Interviewer: The target is the bacterial enamine deaminase RidA: MPKQFIRKFDASTYKHGARGIYSMAIRTRGDYVFLRGQTGFDLDGNFVGKGDPGAQAEQASRNIKQLMEEAGGSIKDVCKLTVYVTDVSYRPAVYRMIEKHFEGVHHCSTGVVVQGLALPELMVEIDAFAVIDR

The starting nanobody, numbered sequentially, is: QVQLVESGGGLVQAGGSLRLSCAASGISLSGYILAWYRQDPGKQRALVARINNKGNTSYDDSVKGRFTISRDNAKNTVHLQMNSLKPEDTAVYYCNALDLDDLVSYWGQGTQVTVSS

Folding the sequences together gives this model.
Amino acid sequence: MPKQFIRKFDASTYKHGARGIYSMAIRTRGDYVFLRGQTGFDLDGNFVGKGDPGAQAEQASRNIKQLMEEAGGSIKDVCKLTVYVTDVSYRPAVYRMIEKHFEGVHHCSTGVVVQGLALPELMVEIDAFAVIDR
Amino acid sequence: QVQLVESGGGLVQAGGSLRLSCAASGISLSGYILAWYRQDPGKQRALVARINNKGNTSYDDSVKGRFTISRDNAKNTVHLQMNSLKPEDTAVYYCNALDLDDLVSYWGQGTQVTVSS
Repeated sequence: MPKQFIRKFDASTYKHGARGIYSMAIRTRGDYVFLRGQTGFDLDGNFVGKGDPGAQAEQASRNIKQLMEEAGGSIKDVCKLTVYVTDVSYRPAVYRMIEKHFEGVHHCSTGVVVQGLALPELMVEIDAFAVIDR
Repeated sequence: QVQLVESGGGLVQAGGSLRLSCAASGISLSGYILAWYRQDPGKQRALVARINNKGNTSYDDSVKGRFTISRDNAKNTVHLQMNSLKPEDTAVYYCNALDLDDLVSYWGQGTQVTVSS
């Protein structure tokens, strides 16, 4: 079943640092894919983006894309992102990378500032849920 | 039940060497990303060296060429060889093990390294 996007945002009216188009809800049916939270560690255990929250968000986004492909889907099947940062000042760079890598996905999004992640150098973690249409 | 115990710290003169060891119990380190961090008074712990489960290493720029991280999965240990020590290397050093499967990490209690000029 194709996604039904509810209150889909128009990119022309979306003005903060992440230019990705969101939806307030998605109704869909298919195979659920639950992803472990993704960070600046690539899937081989190498850390990318020391001191650079945008680079960490880009690596986390690449991890999500690869895991979705391994699960038999694509980045377009992502329905929800939850974005954790350890400082509010990281959000513009992080959301620019999410907009770049999730262009056209229209996912739902939650953003949270937290006191810390698993290691002190981790600035960003992105949790994702997806549904593969079948 | 998981415990990481550092050893090998102490007082050394500038130019000297120390070898830090970290022994684990309650987990097998073979699947973990292992690292050494340092902490200066009033500051966050900062990465010094990392070795992943495939043996790939990375180092803070300030220690490249002087420090070497290694792992011994059979003995369930990780080590930091610290050569050409400088007074600015003085800190508490912590062992860390990160499980990539669930992003949970474990810390040792730290060992003091003091480098006299």

Designer: Every structure and binding outcome here is a computer prediction, not a measurement.

Interviewer: The first trial is R50G/N56I/N96D/L100N. What do those binder residues touch?

Designer: R50 forms a salt bridge with target E121, and L100's backbone hydrogen-bonds to target R36. Both rest against target F41, while N56 and N96 are peripheral. Predicted affinity decreases sharply, leaving no reliable pose. Stripping cover from F41's ring may contribute.

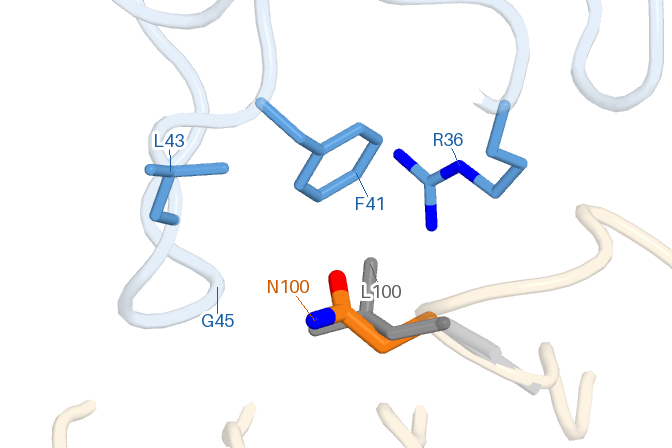
L100N overlaid on the earlier pose near target R36 and F41, with old side chains gray, new ones orange and target residues blue. Only one of the repeated predictions is pictured each time, with dashes for its possible hydrogen bonds; the text goes by what most predictions agree on, which may be fewer bonds.

Interviewer: What about R50T/N52Y/L103F?

Designer: Besides R50, this replaces N52, which hydrogen-bonds to target N46 and the D44 backbone, and L103, which leans on target R36. It is predicted to impair binding severely, with no dependable placement. Tyrosine may be too bulky for asparagine's bonding role.

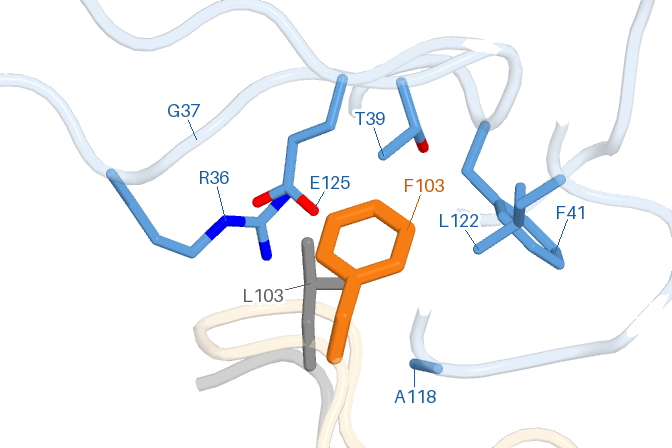
L103F overlaid on the earlier pose near target R36 and A118.

Interviewer: And N56T/L100K/D101H/D102E?

Designer: L100 covers target F41, N56 grazes target N46, and both aspartates graze target R36. Predicted affinity falls steeply, and the pose becomes uncertain. Lysine might be unwelcome beside R36's positive charge.

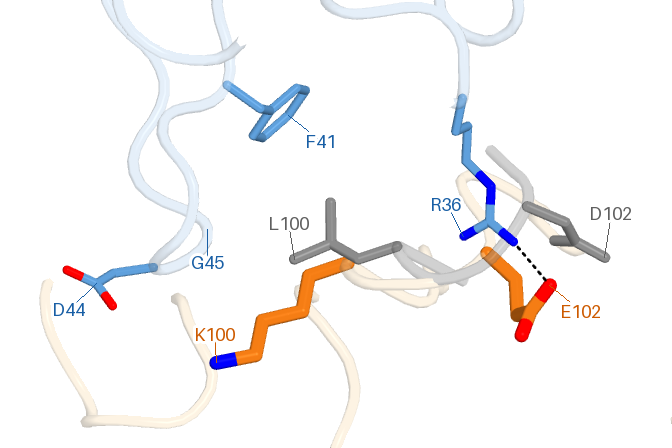
L100K and D102E with target R36 and F41.

Interviewer: How does L98A/D101E/S105Q fare?

Designer: In the CDR3 loop, L98 sits against target F41 and L119, S105 hydrogen-bonds to the target's A118 backbone, and D101 is marginal. This is predicted to impair binding greatly, and no convincing complex emerges. Alanine probably leaves a hydrophobic gap.

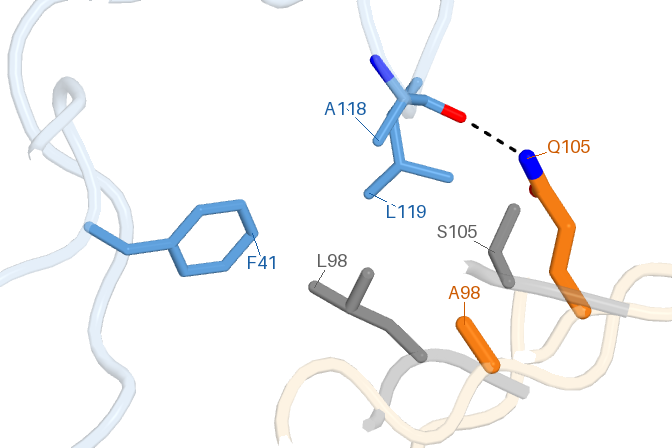
S105Q and L98A with target F41, A118 and L119.

Interviewer: Next comes R50H/L100W/L103N.

Designer: R50 and L100 both meet target F41, and L103 lies along target R36. Predicted affinity decreases heavily, without a trustworthy pose. Three contacts change together, so none can be singled out.

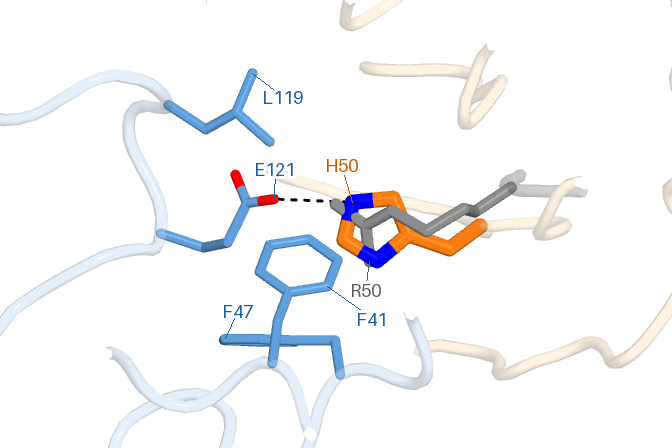
R50H with target F41 and E121.

Interviewer: What happens with R50K/N56A/N96Y/L103M?

Designer: R50 pairs with target E121 and L103 touches target R36, while N56 and N96 brush target N46 and L119, respectively. Predicted affinity drops a long way, and the pose is unresolved. Keeping a positive charge at binder position 50 is apparently insufficient in this combination.

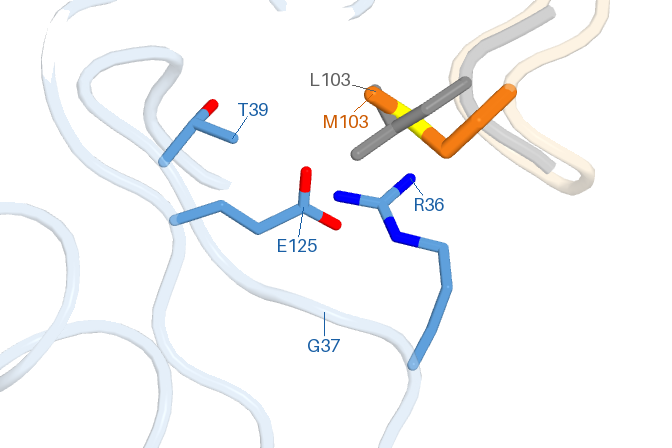
L103M overlaid on the earlier pose near target R36 and T39.

Interviewer: And N96Q/L98I/D102G/S105T?

Designer: L98 and S105 hold the target's A118–L119 stretch, while N96 and D102 make glancing contacts. The set is predicted to impair binding severely, leaving no credible placement. Isoleucine and threonine branch near the backbone, which could disturb CDR3's shape.

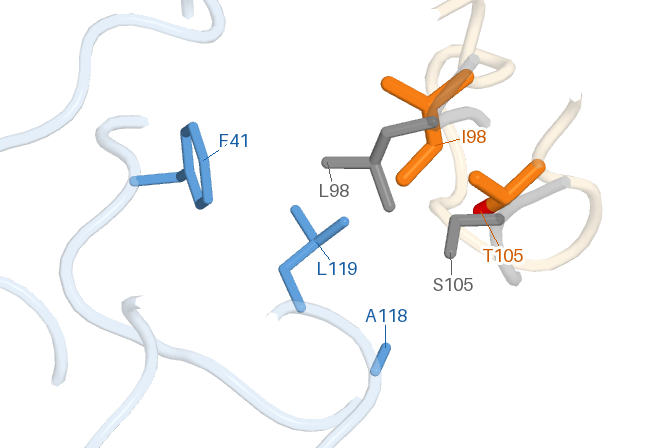
L98I and S105T with target F41, A118 and L119.

Interviewer: What about R50N/L98I/D101E/L103I?

Designer: R50 and L98 flank target F41, while D101 and L103 face target R36. Predicted affinity decreases sharply, again with no firm pose. Altering both surfaces may cost too much packing.

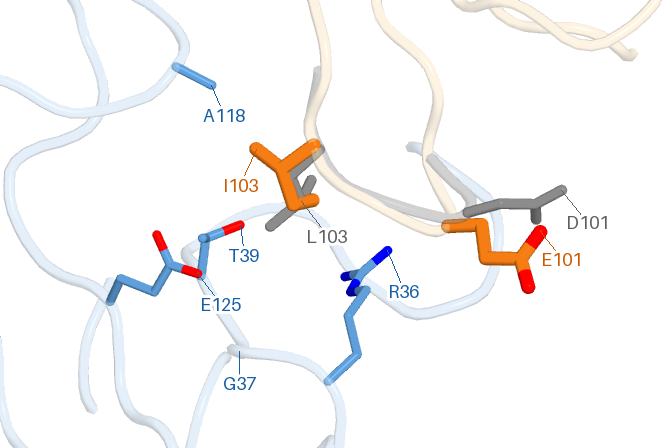
L103I and D101E overlaid on the earlier pose near target R36.

Interviewer: Then I33L/N52V/L98W/D102Q?

Designer: I33, in CDR1, contacts target F41 and G45. L98 shares F41, N52 bonds to target D44 and N46, and D102 is peripheral. This is predicted to impair binding greatly, with no reliable complex. Valine cannot make N52's side-chain hydrogen bonds, and tryptophan may crowd the interface.

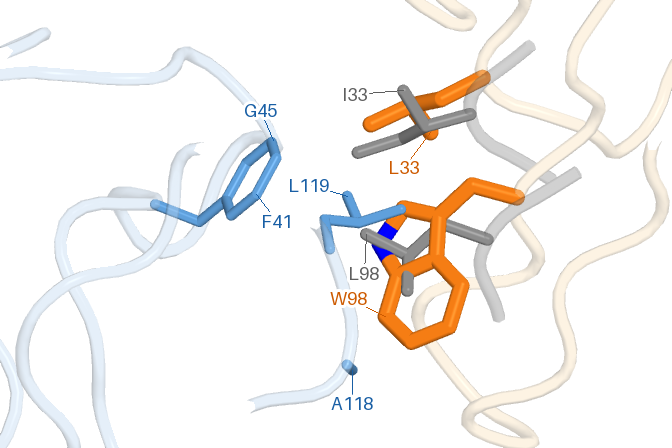
L98W and I33L with target F41, G45 and L119.

Interviewer: What does G55R do?

Designer: G55, in CDR2, has no lasting target contact. Predicted affinity is essentially unchanged. Arginine finds no steady partner either, which probably explains it, and the starting sequence remains the working design.

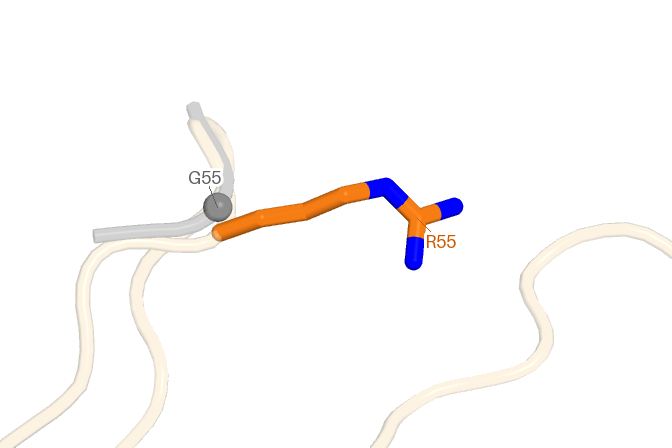
G55R, with no target residue close enough to draw.

Interviewer: And R50W/N52K/L98F?

Designer: R50 and L98 border target F41, and N52 bonds to the target's D44–N46 stretch. Predicted affinity falls steeply, and the placement is uncertain. Three larger or longer side chains may not fit together, though none is tested separately here.

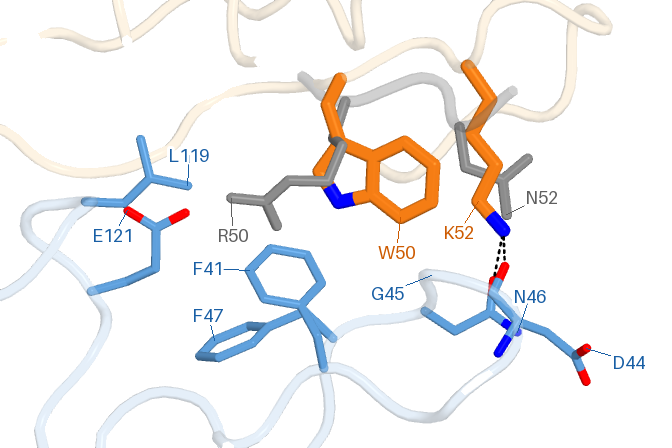
N52K and R50W with target F41, D44 and N46.

Interviewer: How about D99N?

Designer: D99, in CDR3, makes no steady contact with the target. The change is predicted to improve binding and enters the working design. Asparagine makes none either, so contacts don't explain the gain. Removing a negative charge might help indirectly.

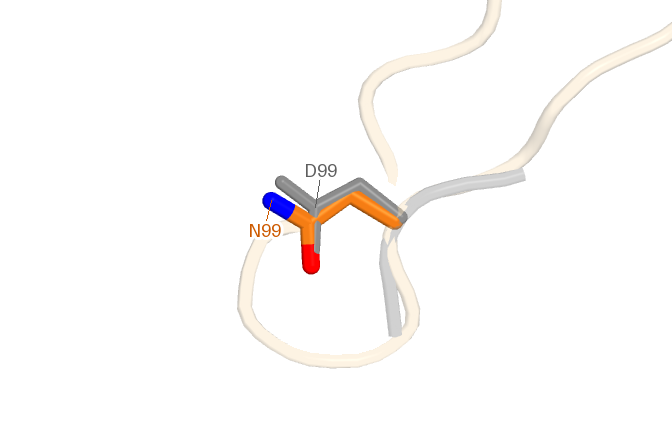
D99N, with no target residue near enough to show.

Interviewer: On that background, what of S28D/Y32L/L98F/L103M?

Designer: S28 and Y32 lack steady target contacts. L98 now rests on just target F41, and L103 on target R36. Predicted affinity increases, and all four are kept. F98 spans target F41, A118 and L119, M103 reaches both R36 and A118, and binder N52 gains a hydrogen bond to the target's G45 backbone. Broader packing is a plausible reason, though the credit can't be divided. L98F and L103M each appeared earlier in unfavorable sets, so context seems to matter.

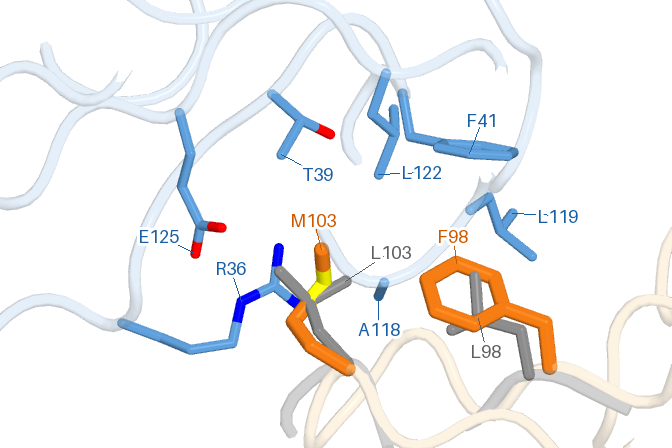
L103M and L98F with target R36, F41, A118 and L119.

Interviewer: Next is R50S/N52D/N96V/D101Y.

Designer: R50 still meets target F41 and E121, N52 bonds to target G45 and N46, and N96 and D101 are marginal. Predicted affinity decreases greatly, with no dependable pose. Serine probably leaves space unfilled, and aspartate may be repelled by target D44.

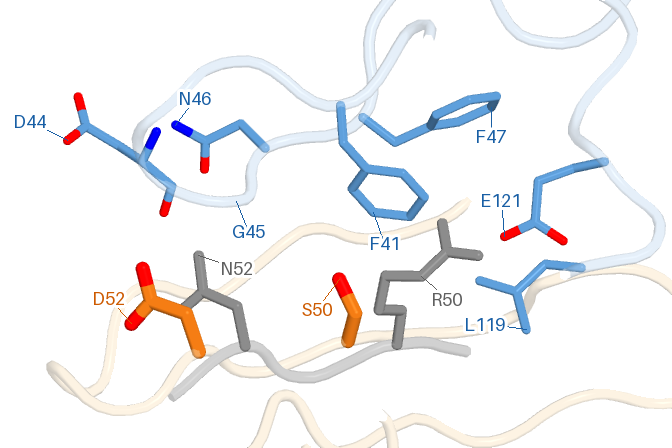
N52D and R50S with target D44, N46 and E121.

Interviewer: And I33S/N56T/L100I/S105T?

Designer: I33 covers target F41 and G45, and L100 holds target R36 and F41. N56 here hydrogen-bonds to target N46, and S105 to the target's A118 backbone. The set is predicted to impair binding and is dropped.

I100 keeps leucine's contacts, but S33 loses touch and neither threonine retains the hydrogen bond. Binder K54 loses its salt bridge to target D44, N52 its bond to target G45, and F98 its contact with target A118. These losses seem to outweigh new contacts from binder L47 to target E121 and from binder D101's backbone to target R36.

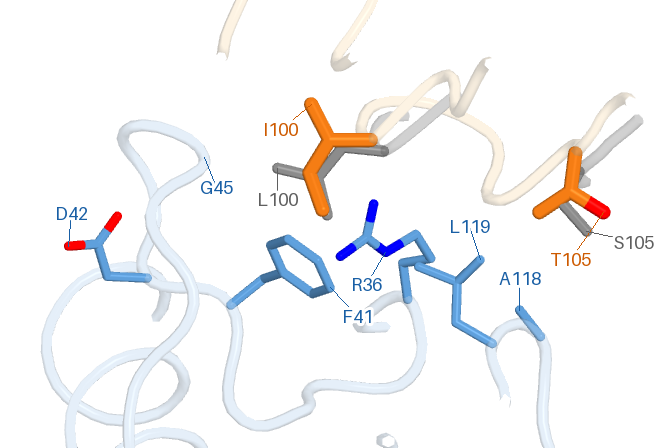
L100I and S105T with target R36, F41 and A118.

Interviewer: What happens with R50Y/G55R/S105A?

Designer: R50 has its contacts with target E121 and F41, G55 has none, and S105 bonds to the target's A118 backbone. This is predicted to improve binding and becomes the working design.

Y50 lies against target F47 and hydrogen-bonds to its backbone. Binder L47 gains a backbone hydrogen bond to target K50 and rests on target E121. R55 stays free, and A105 only skims target A118 and L119. G55R alone made little difference earlier, so tyrosine's ring and hydroxyl are the likeliest explanation, although R50Y isn't isolated. The old salt bridge appears replaceable.

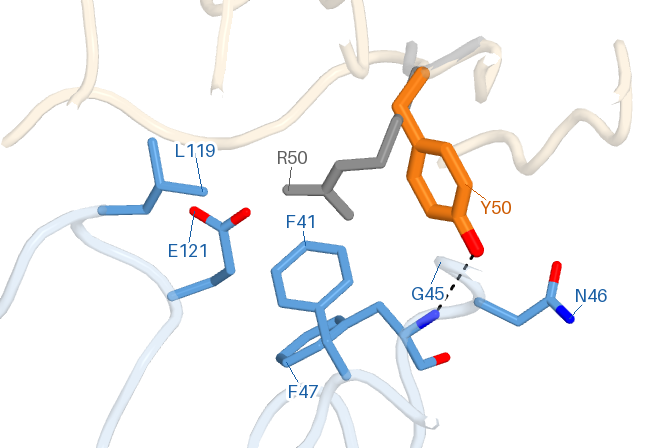
R50Y with target F41, F47 and E121.

Interviewer: And N52S/N56G/D101R/M103L?

Designer: N52 hydrogen-bonds to target N46 and the backbones of D44 and G45. N56 grazes target N46, D101 grazes target R36, and M103 lies against R36. Predicted affinity decreases sharply, so nothing is kept.

S52 merely brushes target G45, G56 loses contact, and binder L47 loses its bond to target K50. R101 and L103 contact R36 much as their predecessors did. Serine is probably too short for asparagine's network, and placing arginine near R36 may add repulsion.

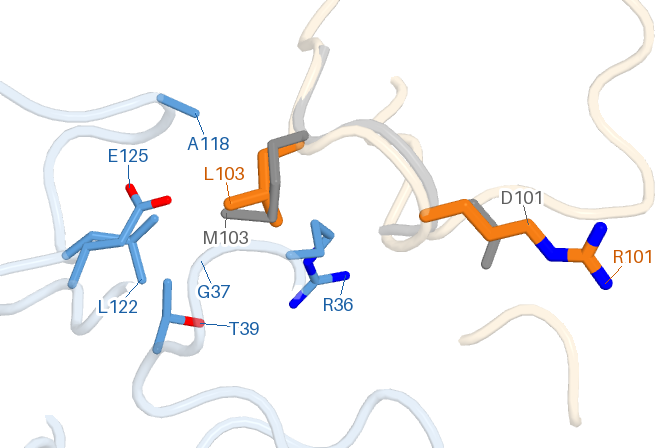
M103L and D101R with target R36 and A118.

Interviewer: Which design is best overall?

Designer: The one carrying S28D/Y32L/R50Y/G55R/L98F/D99N/L103M/S105A, with a confidently modelled interface and predicted affinity far above the start: QVQLVESGGGLVQAGGSLRLSCAASGIDLSGLILAWYRQDPGKQRALVAYINNKRNTSYDDSVKGRFTISRDNAKNTVHLQMNSLKPEDTAVYYCNAFNLDDMVAYWGQGTQVTVSS

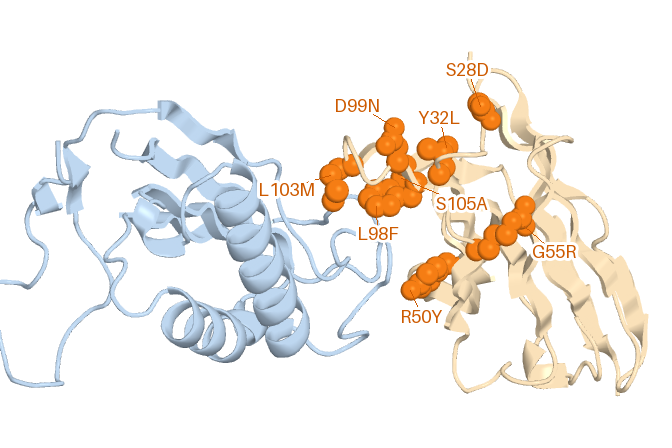
The final complex, with the target pale blue, the binder pale orange and side chains differing from the start as orange spheres.

Interviewer: So what does this target want from a binder?

Designer: The predictions favor hydrophobic cover for target F41, supplied by binder I33, F98 and L100, with F98 extending to target A118 and L119. They favor a flexible nonpolar side chain, M103, along target R36, and tyrosine at binder position 50 to meet target F47. The target's D44–N46 stretch suits the amide of binder N52, with binder K54 pairing with D44. Neutral asparagine is preferred over aspartate at binder position 99.

The framework contributes too. Binder Y37, Q44 and W107 surround target P120, binder Y37 and L47 contact target E121, and binder D60 forms a salt bridge with target K50.

The predictions argue against replacing binder N52, putting small or polar residues at binder positions 33, 98 and 100, or giving up R50 without a compensating contact. Those cautions all come from combined changes, so each position's share remains uncertain.